# Editing an antibody against a Muldoonvirus phage protein

The target is a phage protein from Muldoonvirus, possibly a single domain of it: MSSKLNVRKFGIVKLKEMSDNAWLNIAGIDATSSTGIKLKKLEGQLIEDAVVFDEYDDGIYLDTWVDARALGAYCLPFSFFEVVSGEVE

The starting binder is an antibody Fv with heavy and light chains: VH: EVQLVESGAEVKKPGASVKVSCKASGYTSTDVNMHWVRQAPGQRLEWMGWINLDDGMTKYSQKFQDRVTITRDTSASTAYMELSSLRSEDTAIYYCAREPESEDEDDISDNFGEFAYWGQGTLVTVSS VL: QSALTQPASVSGSPGQSITISCTGTSSDIGRGDYVSWFQQHPGKAPKLMLYDVSKRASGVSSRFSGSKSGNTASLTISGLQAEDEADYYCSSLAIRGQIVFGGGTKLTVL

Modelled complex:
């Protein structure tokens, strides 16, 4: 679906320490994989210029995700983050 | 030097599937992403998806996600791209492209978008 | 899926400089610094020229440079040579981990 995304921006967010179950069952990432190990190294770190967007399937809300340069090509659930610097325009 | 060799050209009928292989040599690490990119005659490049050769994690293009499957063998030397429900507009050259090995392995964002190595391309023709 | 906008063609004379633009949106070019440029000669696979907006790939001449402002990235080739005649594509990492390509620009060296 190529409709306009409802995006929010935050200056700084912090990736929380999450359980392996949360990584697998919420983010869909095996925490022991090469990818999971690299992403988990960002836990506790401040991540700049976070873009937050909602995902829908056929009009049904699925989840809210974070994109940021530090995450490379990966999006992580917004529930994995705490906001440190408030929303920017 | 990393080299990528793809499987040979294929001719398919509409509705069939095709599976293209891409074998790498000259690498020292499998913790890299291998991408699939196609190009129809006279058209732009289209990204189809990637796989991390070490752990098998994938990301698919929104356009192709319902029809494409990217896999790798146990040795991680070969990646595969399978496109199902073929149509005539799927006639294209299918390339594999590999990221360079990172010198700083802790950075998930390192090397992304650096399609440093390309296969020779596999022509897939879909016709009745 | 969105595509990045490039001019269809650009031309220049040997020794001149040219610039190829690549325009997207805040969801791709404007999202970050994951912009790459590729050169493609007829019948050959693409070759990586620049990545991360402005970094040159190994073995690529310093005549190739890149920049970005807002939602537009630019490839500049100085000191044009006959072998620079090729198709040029930009790419960007977009939101949701999508990679998007531009439509390509045919460079003619006259």
């Amino acid at each position: 679906m190529s409709s306009k995304l409802n995006v929010r921006k935050f200056g700084i967010v912090k990736l929380k320490e999450m359980s392996d179950n949360a990584w697998l069952n919420i983010a869909g990432i095996d925490a022991t994989s090469s990818t999971g190990i690299k992403l988990k190294k960002l836990e506790g770190q401040l991540i700049e210029d976070a873009v937050v967007f909602d995902e829908y399937d056929d009009g049904i809300y699925l989840d809210t995700w974070v994109d940021a340069r530090a995450l490379g090509a990966y999006c992580l659930p917004f529930s994995f983050f705490e906001v440190v610097s408030g929303e920017v325009e | 030097e990393v080299q990528l060799v793809e499987s040979g050209a294929e001719v398919k009928k509409p509705g069939a599937s095709v599976k293209v292989s891409c074998k790498a040599s000259g690498y020292t690490s499998t913790d890299v992403n291998m991408h699939w990119v196609r190009q129809a005659p006279g058209q732009r490049l289209e990204w189809m998806g990637w796989i991390n050769l070490d752990d098998g994690m994938t990301k698919y293009s929104q356009k192709f996600q319902d029809r494409v499957t990217i896999t790798r063998d146990t040795s991680a030397s070969t990646a595969y791209m399978e496109l199902s429900s073929l149509r005539s507009e799927d006639t294209a050259i299918y390339y594999c492209a590999r990221e360079p090995e990172s010198e700083d392995e802790d950075d998930i964002s390192d090397n992304f978008g650096e399609f440093a190595y390309w296969g020779q391309g596999t022509l897939v023709t879909v016709s009745s | 899926q969105s595509a990045l906008t490039q001019p269809a063609s650009v031309s220049g004379s040997p020794g001149q400089s040219i610039t190829i633009s690549c325009t997207g949106t805040s969801s791709d070019i404007g999202r970050g610094d994951y912009v790459s440029w590729f050169q493609q000669h007829p019948g050959k696979a693409p070759k990586l020229m620049l990545y991360d907006v402005s970094k040159r790939a190994s073995g690529v001449s310093s005549r190739f440079s890149g920049s970005k402002s807002g939602n537009t990235a630019s490839l500049t080739i100085s000191g044009l040579q006959a072998e620079d005649e090729a198709d040029y594509y930009c790419s960007s990492l977009a939101i949701r981990g999508q990679i998007v390509f531009g439509g390509g620009t045919k460079l003619t060296v006259l």

The site includes a helical stretch of the target from S34 to L42, a segment from D67 to C75, and strand residues V51 and F53. Initially, the heavy chain meets S33 to K41 and the area around Y74, while the light chain reaches L5, F53, D67, R69 and A73.

All structures and binding changes here come from computation, not measurement. Residues are numbered sequentially along each chain, and each design is built on and compared with the best design so far.

## Heavy W50Y and K59M

In CDR-H2, heavy W50 rests against target Y74, and heavy K59 grazes target A73. Following W50Y and K59M, the complex shows essentially unchanged predicted binding.

The new tyrosine hydrogen-bonds to Y74 and the methionine leans against it, but heavy D55 loses its hydrogen bond to target S33. Gains and losses may cancel. The starting design stays.

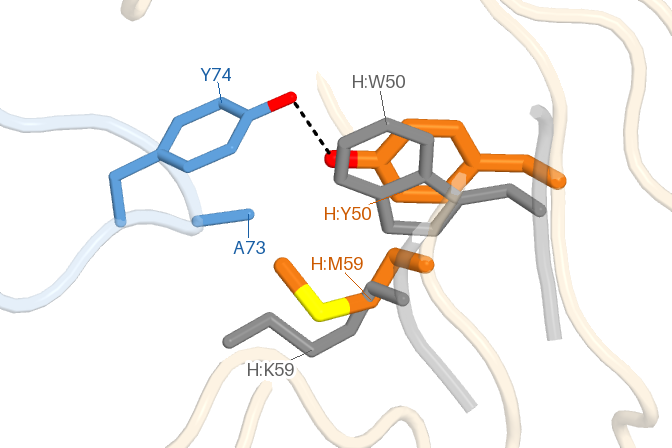
Heavy W50Y and K59M beside target A73 and Y74, with old side chains gray, new ones orange and target residues blue. Here and below, any dashes link polar atoms that lie close in one sampled model; the description keeps to bonds found in a majority of the models.

## Heavy F112I

Heavy F112, in CDR-H3, lies against target A73. As a result of F112I, predicted affinity rises.

Isoleucine sits against target G72 instead, and heavy M57 gains contact with target T35. Glycine and alanine leave the backbone exposed, and a compact side chain may fit this surface better than a ring. This becomes the best design so far.

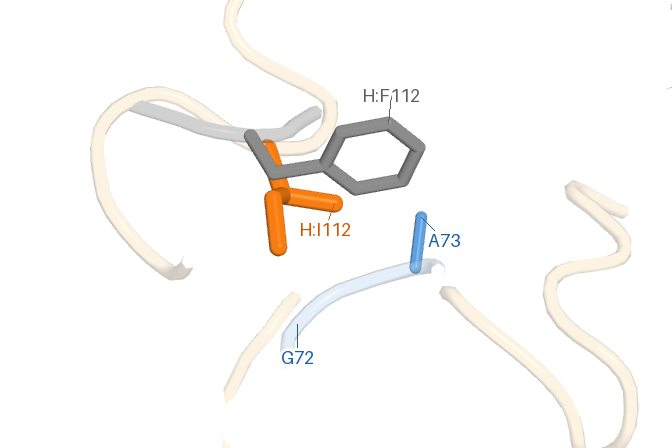
Heavy F112I with target G72 and A73.

## Heavy M57N and I112F

Heavy M57 now touches target T35, and heavy I112 touches target G72. Here's the takeaway for M57N with I112F: predicted binding deteriorates.

Asparagine hydrogen-bonds to T35, and phenylalanine returns to A73. Undoing the previous edit could explain the loss by itself, so we learn little about asparagine. Neither edit is kept.

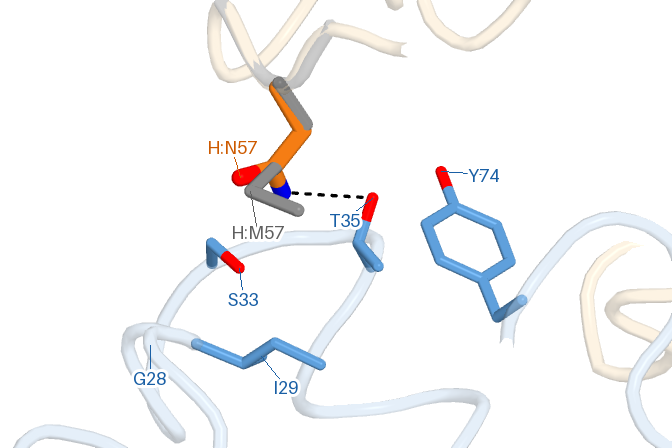
Heavy M57N near target I29, S33, T35 and Y74.

## Heavy D55P and light R31N

Heavy D55, in CDR-H2, touches target S33 and hydrogen-bonds to the side chain and backbone of T35. Light R31, in CDR-L1, forms a salt bridge with target D67. Following D55P and R31N, modelled binding is severely impaired.

Proline touches target D30 and S33 without replacing the hydrogen bonds. Asparagine retains a backbone hydrogen bond to target R69 but loses the salt bridge. Either loss could be responsible, and both edits are dropped.

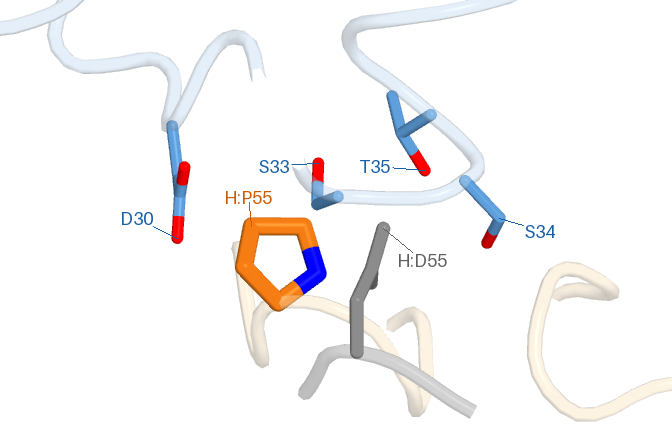
Heavy D55P with target D30, S33, S34 and T35.

## Light L93F

Light L93, in CDR-L3, nestles against target A73. With L93F, the binder is predicted to lose affinity.

The ring covers both G72 and A73, but heavy D54 and M57 lose close contact with target S34 and T35, respectively. Extra bulk may shift how the antibody sits. Leucine stays.

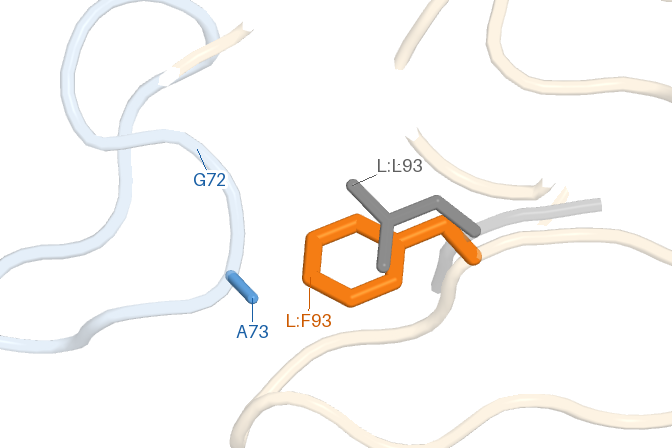
Light L93F with target G72 and A73.

## Light R96Q

Light R96, also in CDR-L3, touches target L5 and F53, forms a salt bridge with E55, and hydrogen-bonds to D67 through its own backbone. The takeaway for R96Q is that predicted binding holds steady.

Glutamine keeps the F53 contact and the backbone bond, suggesting that the L5 contact and salt bridge add little. Arginine is retained.

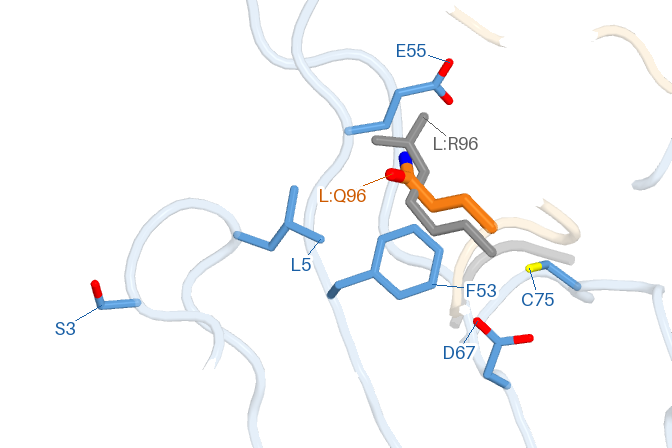
Light R96Q near target L5, F53, E55 and D67.

## Heavy F115P

Heavy F115, in CDR-H3, has no lasting contact with the target. Following F115P, the complex shows weaker computed binding.

Proline makes no lasting contact either, and the small shifts elsewhere do not explain the decline. It may distort the loop or remove internal support. Phenylalanine stays.

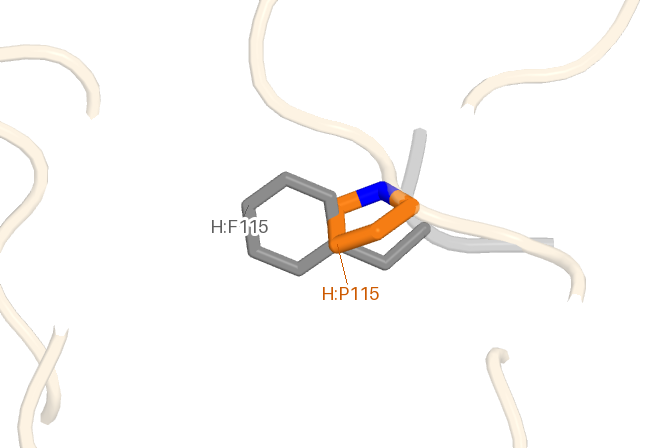
Heavy F115P, with no target residue close enough to draw.

## Heavy W50M and E105D

Heavy W50 still rests against target Y74, while heavy E105, in CDR-H3, has no consistent partner on the target. As a result of W50M and E105D, the binder gains predicted affinity.

Methionine only brushes A73 and Y74, aspartate just reaches target K38, and heavy M57 picks up target I29. Removing the bulky tryptophan may let CDR-H2 settle, or the aspartate may better complement the lysine's charge. Their effects cannot be separated, and both are carried forward.

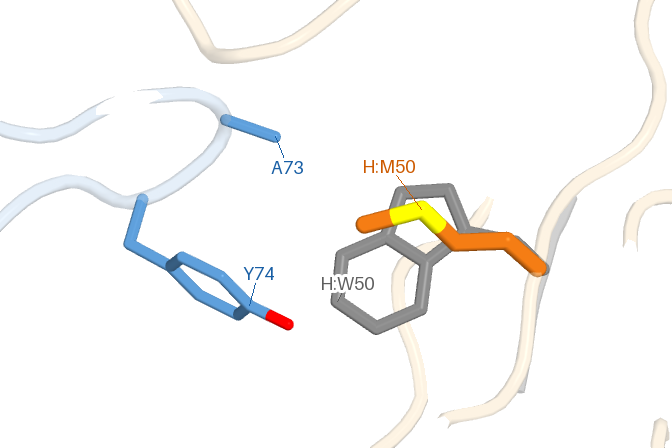
Heavy W50M with target A73 and Y74.

## Light G97L

Light G97, in CDR-L3, lies at the edge of contact with target D67 and A73. For G97L, the takeaway is a sharp deterioration in predicted binding.

Leucine presses against A73, while light L93 loses that contact, light I95 loses target D67, and heavy M57 loses target I29. There may be no room for a large side chain, or the loop may need glycine's flexibility. Glycine stays.

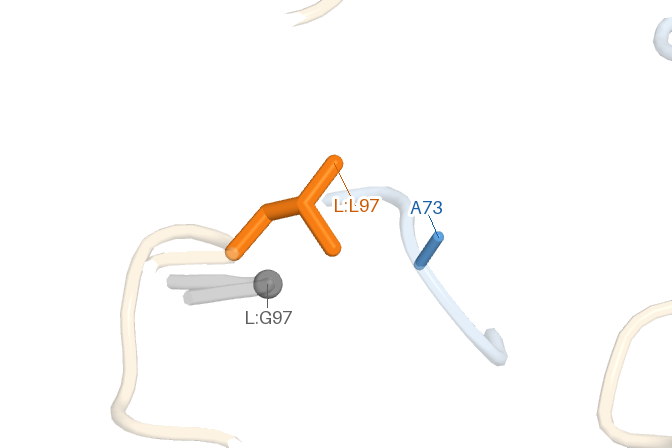
Light G97L with target A73.

## Heavy K59E and light R31G

Heavy K59 skims target A73, and light R31 has its salt bridge to D67 and backbone bond to R69. Following K59E and R31G, predicted binding is impaired.

Glutamate only grazes target Y74, and glycine holds no contact. Both designs that remove R31 fall behind, which suggests that its charge matters, though each includes another edit. Neither edit is kept.

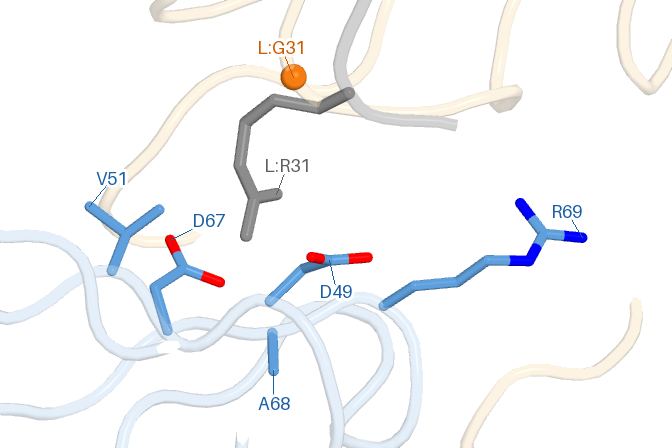
Light R31G near target D67, A68 and R69.

## Light L93Q

Light L93 still sits against target A73. With L93Q, predicted affinity is neither gained nor lost.

Glutamine hydrogen-bonds to the backbone of target G72, plausibly making up for the lost hydrophobic contact. Given the phenylalanine result, size and shape seem to matter more here than polarity. Leucine is retained.

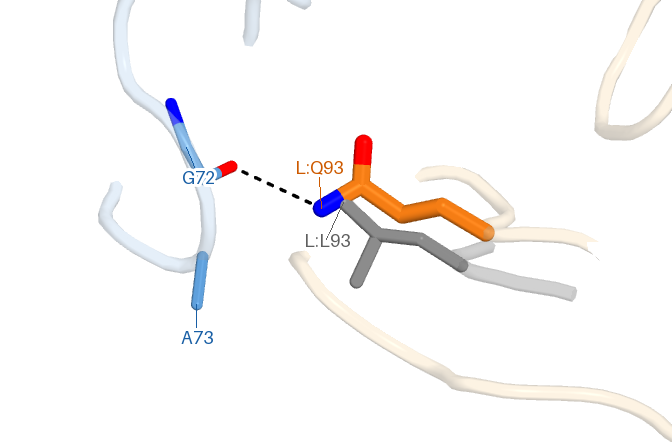
Light L93Q with target G72 and A73.

## Heavy D55N and light D33S

Heavy D55 now hydrogen-bonds to target S33, T35 and the backbone of S34 and T35. Light D33, in CDR-L1, brushes target R69. Here's the takeaway for D55N with D33S: modelled binding deteriorates badly.

Serine remains just within reach of R69. Asparagine bonds to S34 and T35 but loses S33 and the backbone bonds. Backbone NH groups at the start of a helix suit a negative carboxylate, so D55N is the likelier cause, though it is not tested alone. Both edits are dropped.

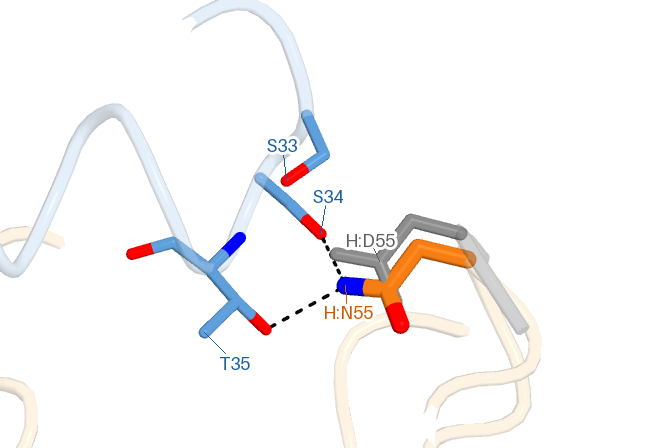
Heavy D55N with target S33, S34 and T35.

## Heavy I108F

Heavy I108, in CDR-H3, tucks among target T35, K38, L39, L71 and Y74. Following I108F, the complex shows poorer predicted binding.

Phenylalanine loses T35 while keeping the other neighbors. A flat ring probably fits this largely hydrophobic pocket less well than branched isoleucine, which stays.

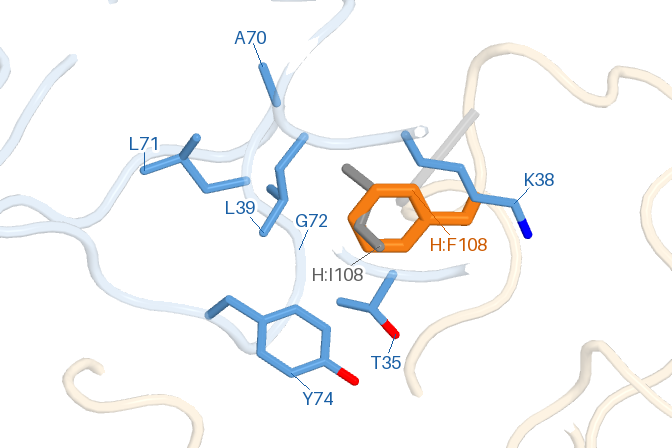
Heavy I108F among target T35, K38, L39, L71 and Y74.

## Heavy M57H and I108L

Heavy M57 lies against target I29 and T35, and heavy I108 fills the pocket beside T35. As a result of M57H and I108L, predicted affinity falls steeply.

Histidine trades I29 and T35 for Y74. Leucine, like phenylalanine, misses T35. Losing contact with this threonine from both positions may explain the drop, but the blame cannot be divided. Neither edit is kept.

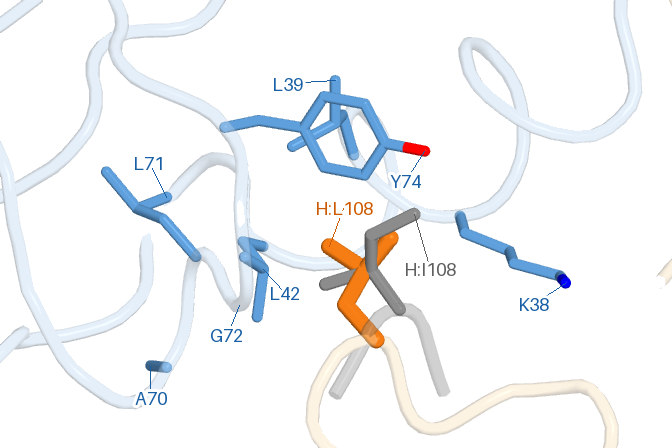
Heavy I108L among target K38, L39, L71 and Y74.

## Light Y34D

Light Y34, in CDR-L1, leans against target R69 and hydrogen-bonds to its backbone. The takeaway for Y34D is that predicted binding improves.

Aspartate has no persistent contact, so direct interactions do not explain the gain. Elsewhere, heavy K59 hydrogen-bonds to the backbone of target A73, and heavy I112 also reaches A73. Removing the ring may allow a closer fit, and a negative charge may suit nearby R69. This becomes the best design so far.

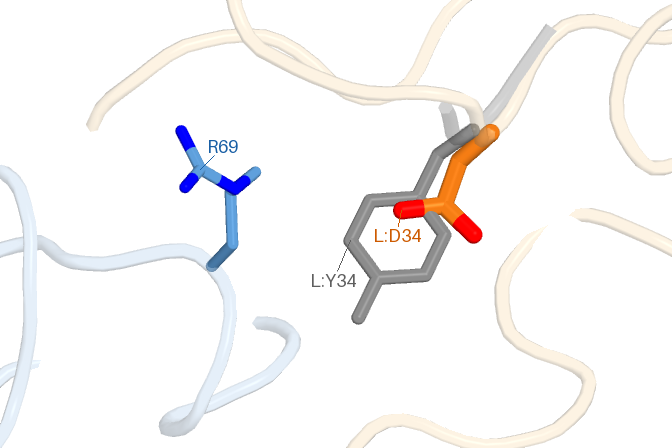
Light Y34D with target R69.

## Heavy D55E

Heavy D55 retains its hydrogen bonds along target S33 to T35. Following D55E, computed binding is greatly impaired.

Glutamate keeps both the charge and those bonds, but heavy D54 loses target S34, and light R31 loses its backbone bond to target R69. The extra methylene may push the antibody out of position, suggesting that length matters as well as chemistry. Aspartate stays.

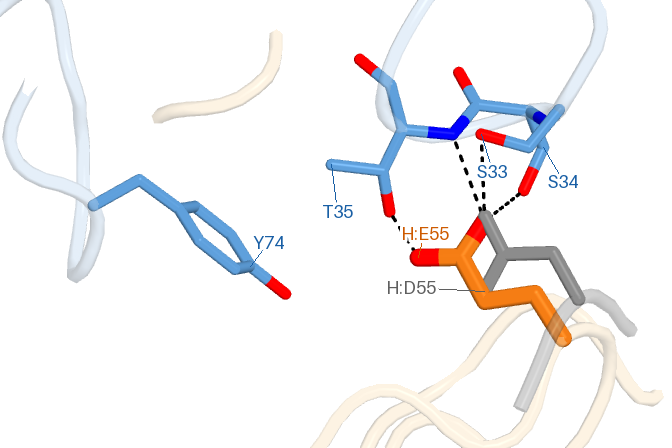
Heavy D55E with target S33, S34, T35 and Y74.

## The final design

The best design overall carries heavy W50M, E105D and F112I with light Y34D. Its interface is modelled with confidence, and it is predicted to bind far better than the starting design.

Its sequence is: VH: EVQLVESGAEVKKPGASVKVSCKASGYTSTDVNMHWVRQAPGQRLEWMGMINLDDGMTKYSQKFQDRVTITRDTSASTAYMELSSLRSEDTAIYYCAREPESEDDDDISDNIGEFAYWGQGTLVTVSS VL: QSALTQPASVSGSPGQSITISCTGTSSDIGRGDDVSWFQQHPGKAPKLMLYDVSKRASGVSSRFSGSKSGNTASLTISGLQAEDEADYYCSSLAIRGQIVFGGGTKLTVL

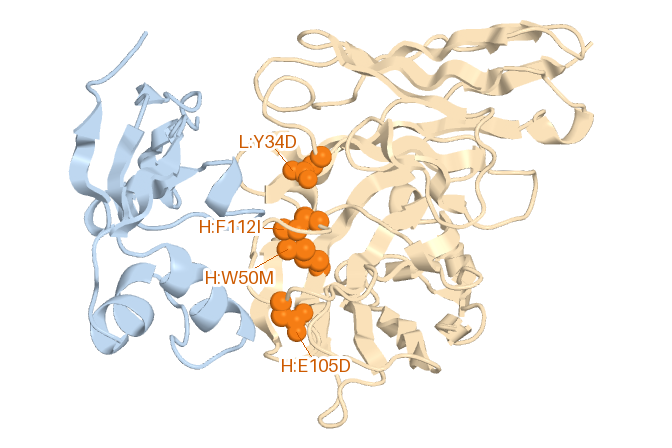
The final complex, with the target pale blue, the binder pale orange and side chains that differ from the start as orange spheres.

## What this target wants

The predictions favor a short carboxylate at heavy 55, facing target S33 to T35, and isoleucine at heavy 108, in the pocket lined by T35, K38, L39, L71 and Y74. Less directly, they support methionine at heavy 57 against I29 and T35, and arginine at light 31 against D67. Heavy D31 and D106 form salt bridges with target K38 and K41, and light I95 lies against V51, though these positions are untested.

Around target R69 to Y74, the predictions favor modest side chains: isoleucine at heavy 112, leucine or glutamine at light 93, glycine at light 97 and aspartate at light 34. Heavy M50 and D105 are favored as a pair, while light 96 tolerates arginine or glutamine.

The predictions argue against adding bulk near target G72 and A73, lengthening or otherwise replacing heavy D55, reshaping heavy I108, and putting proline at heavy 115.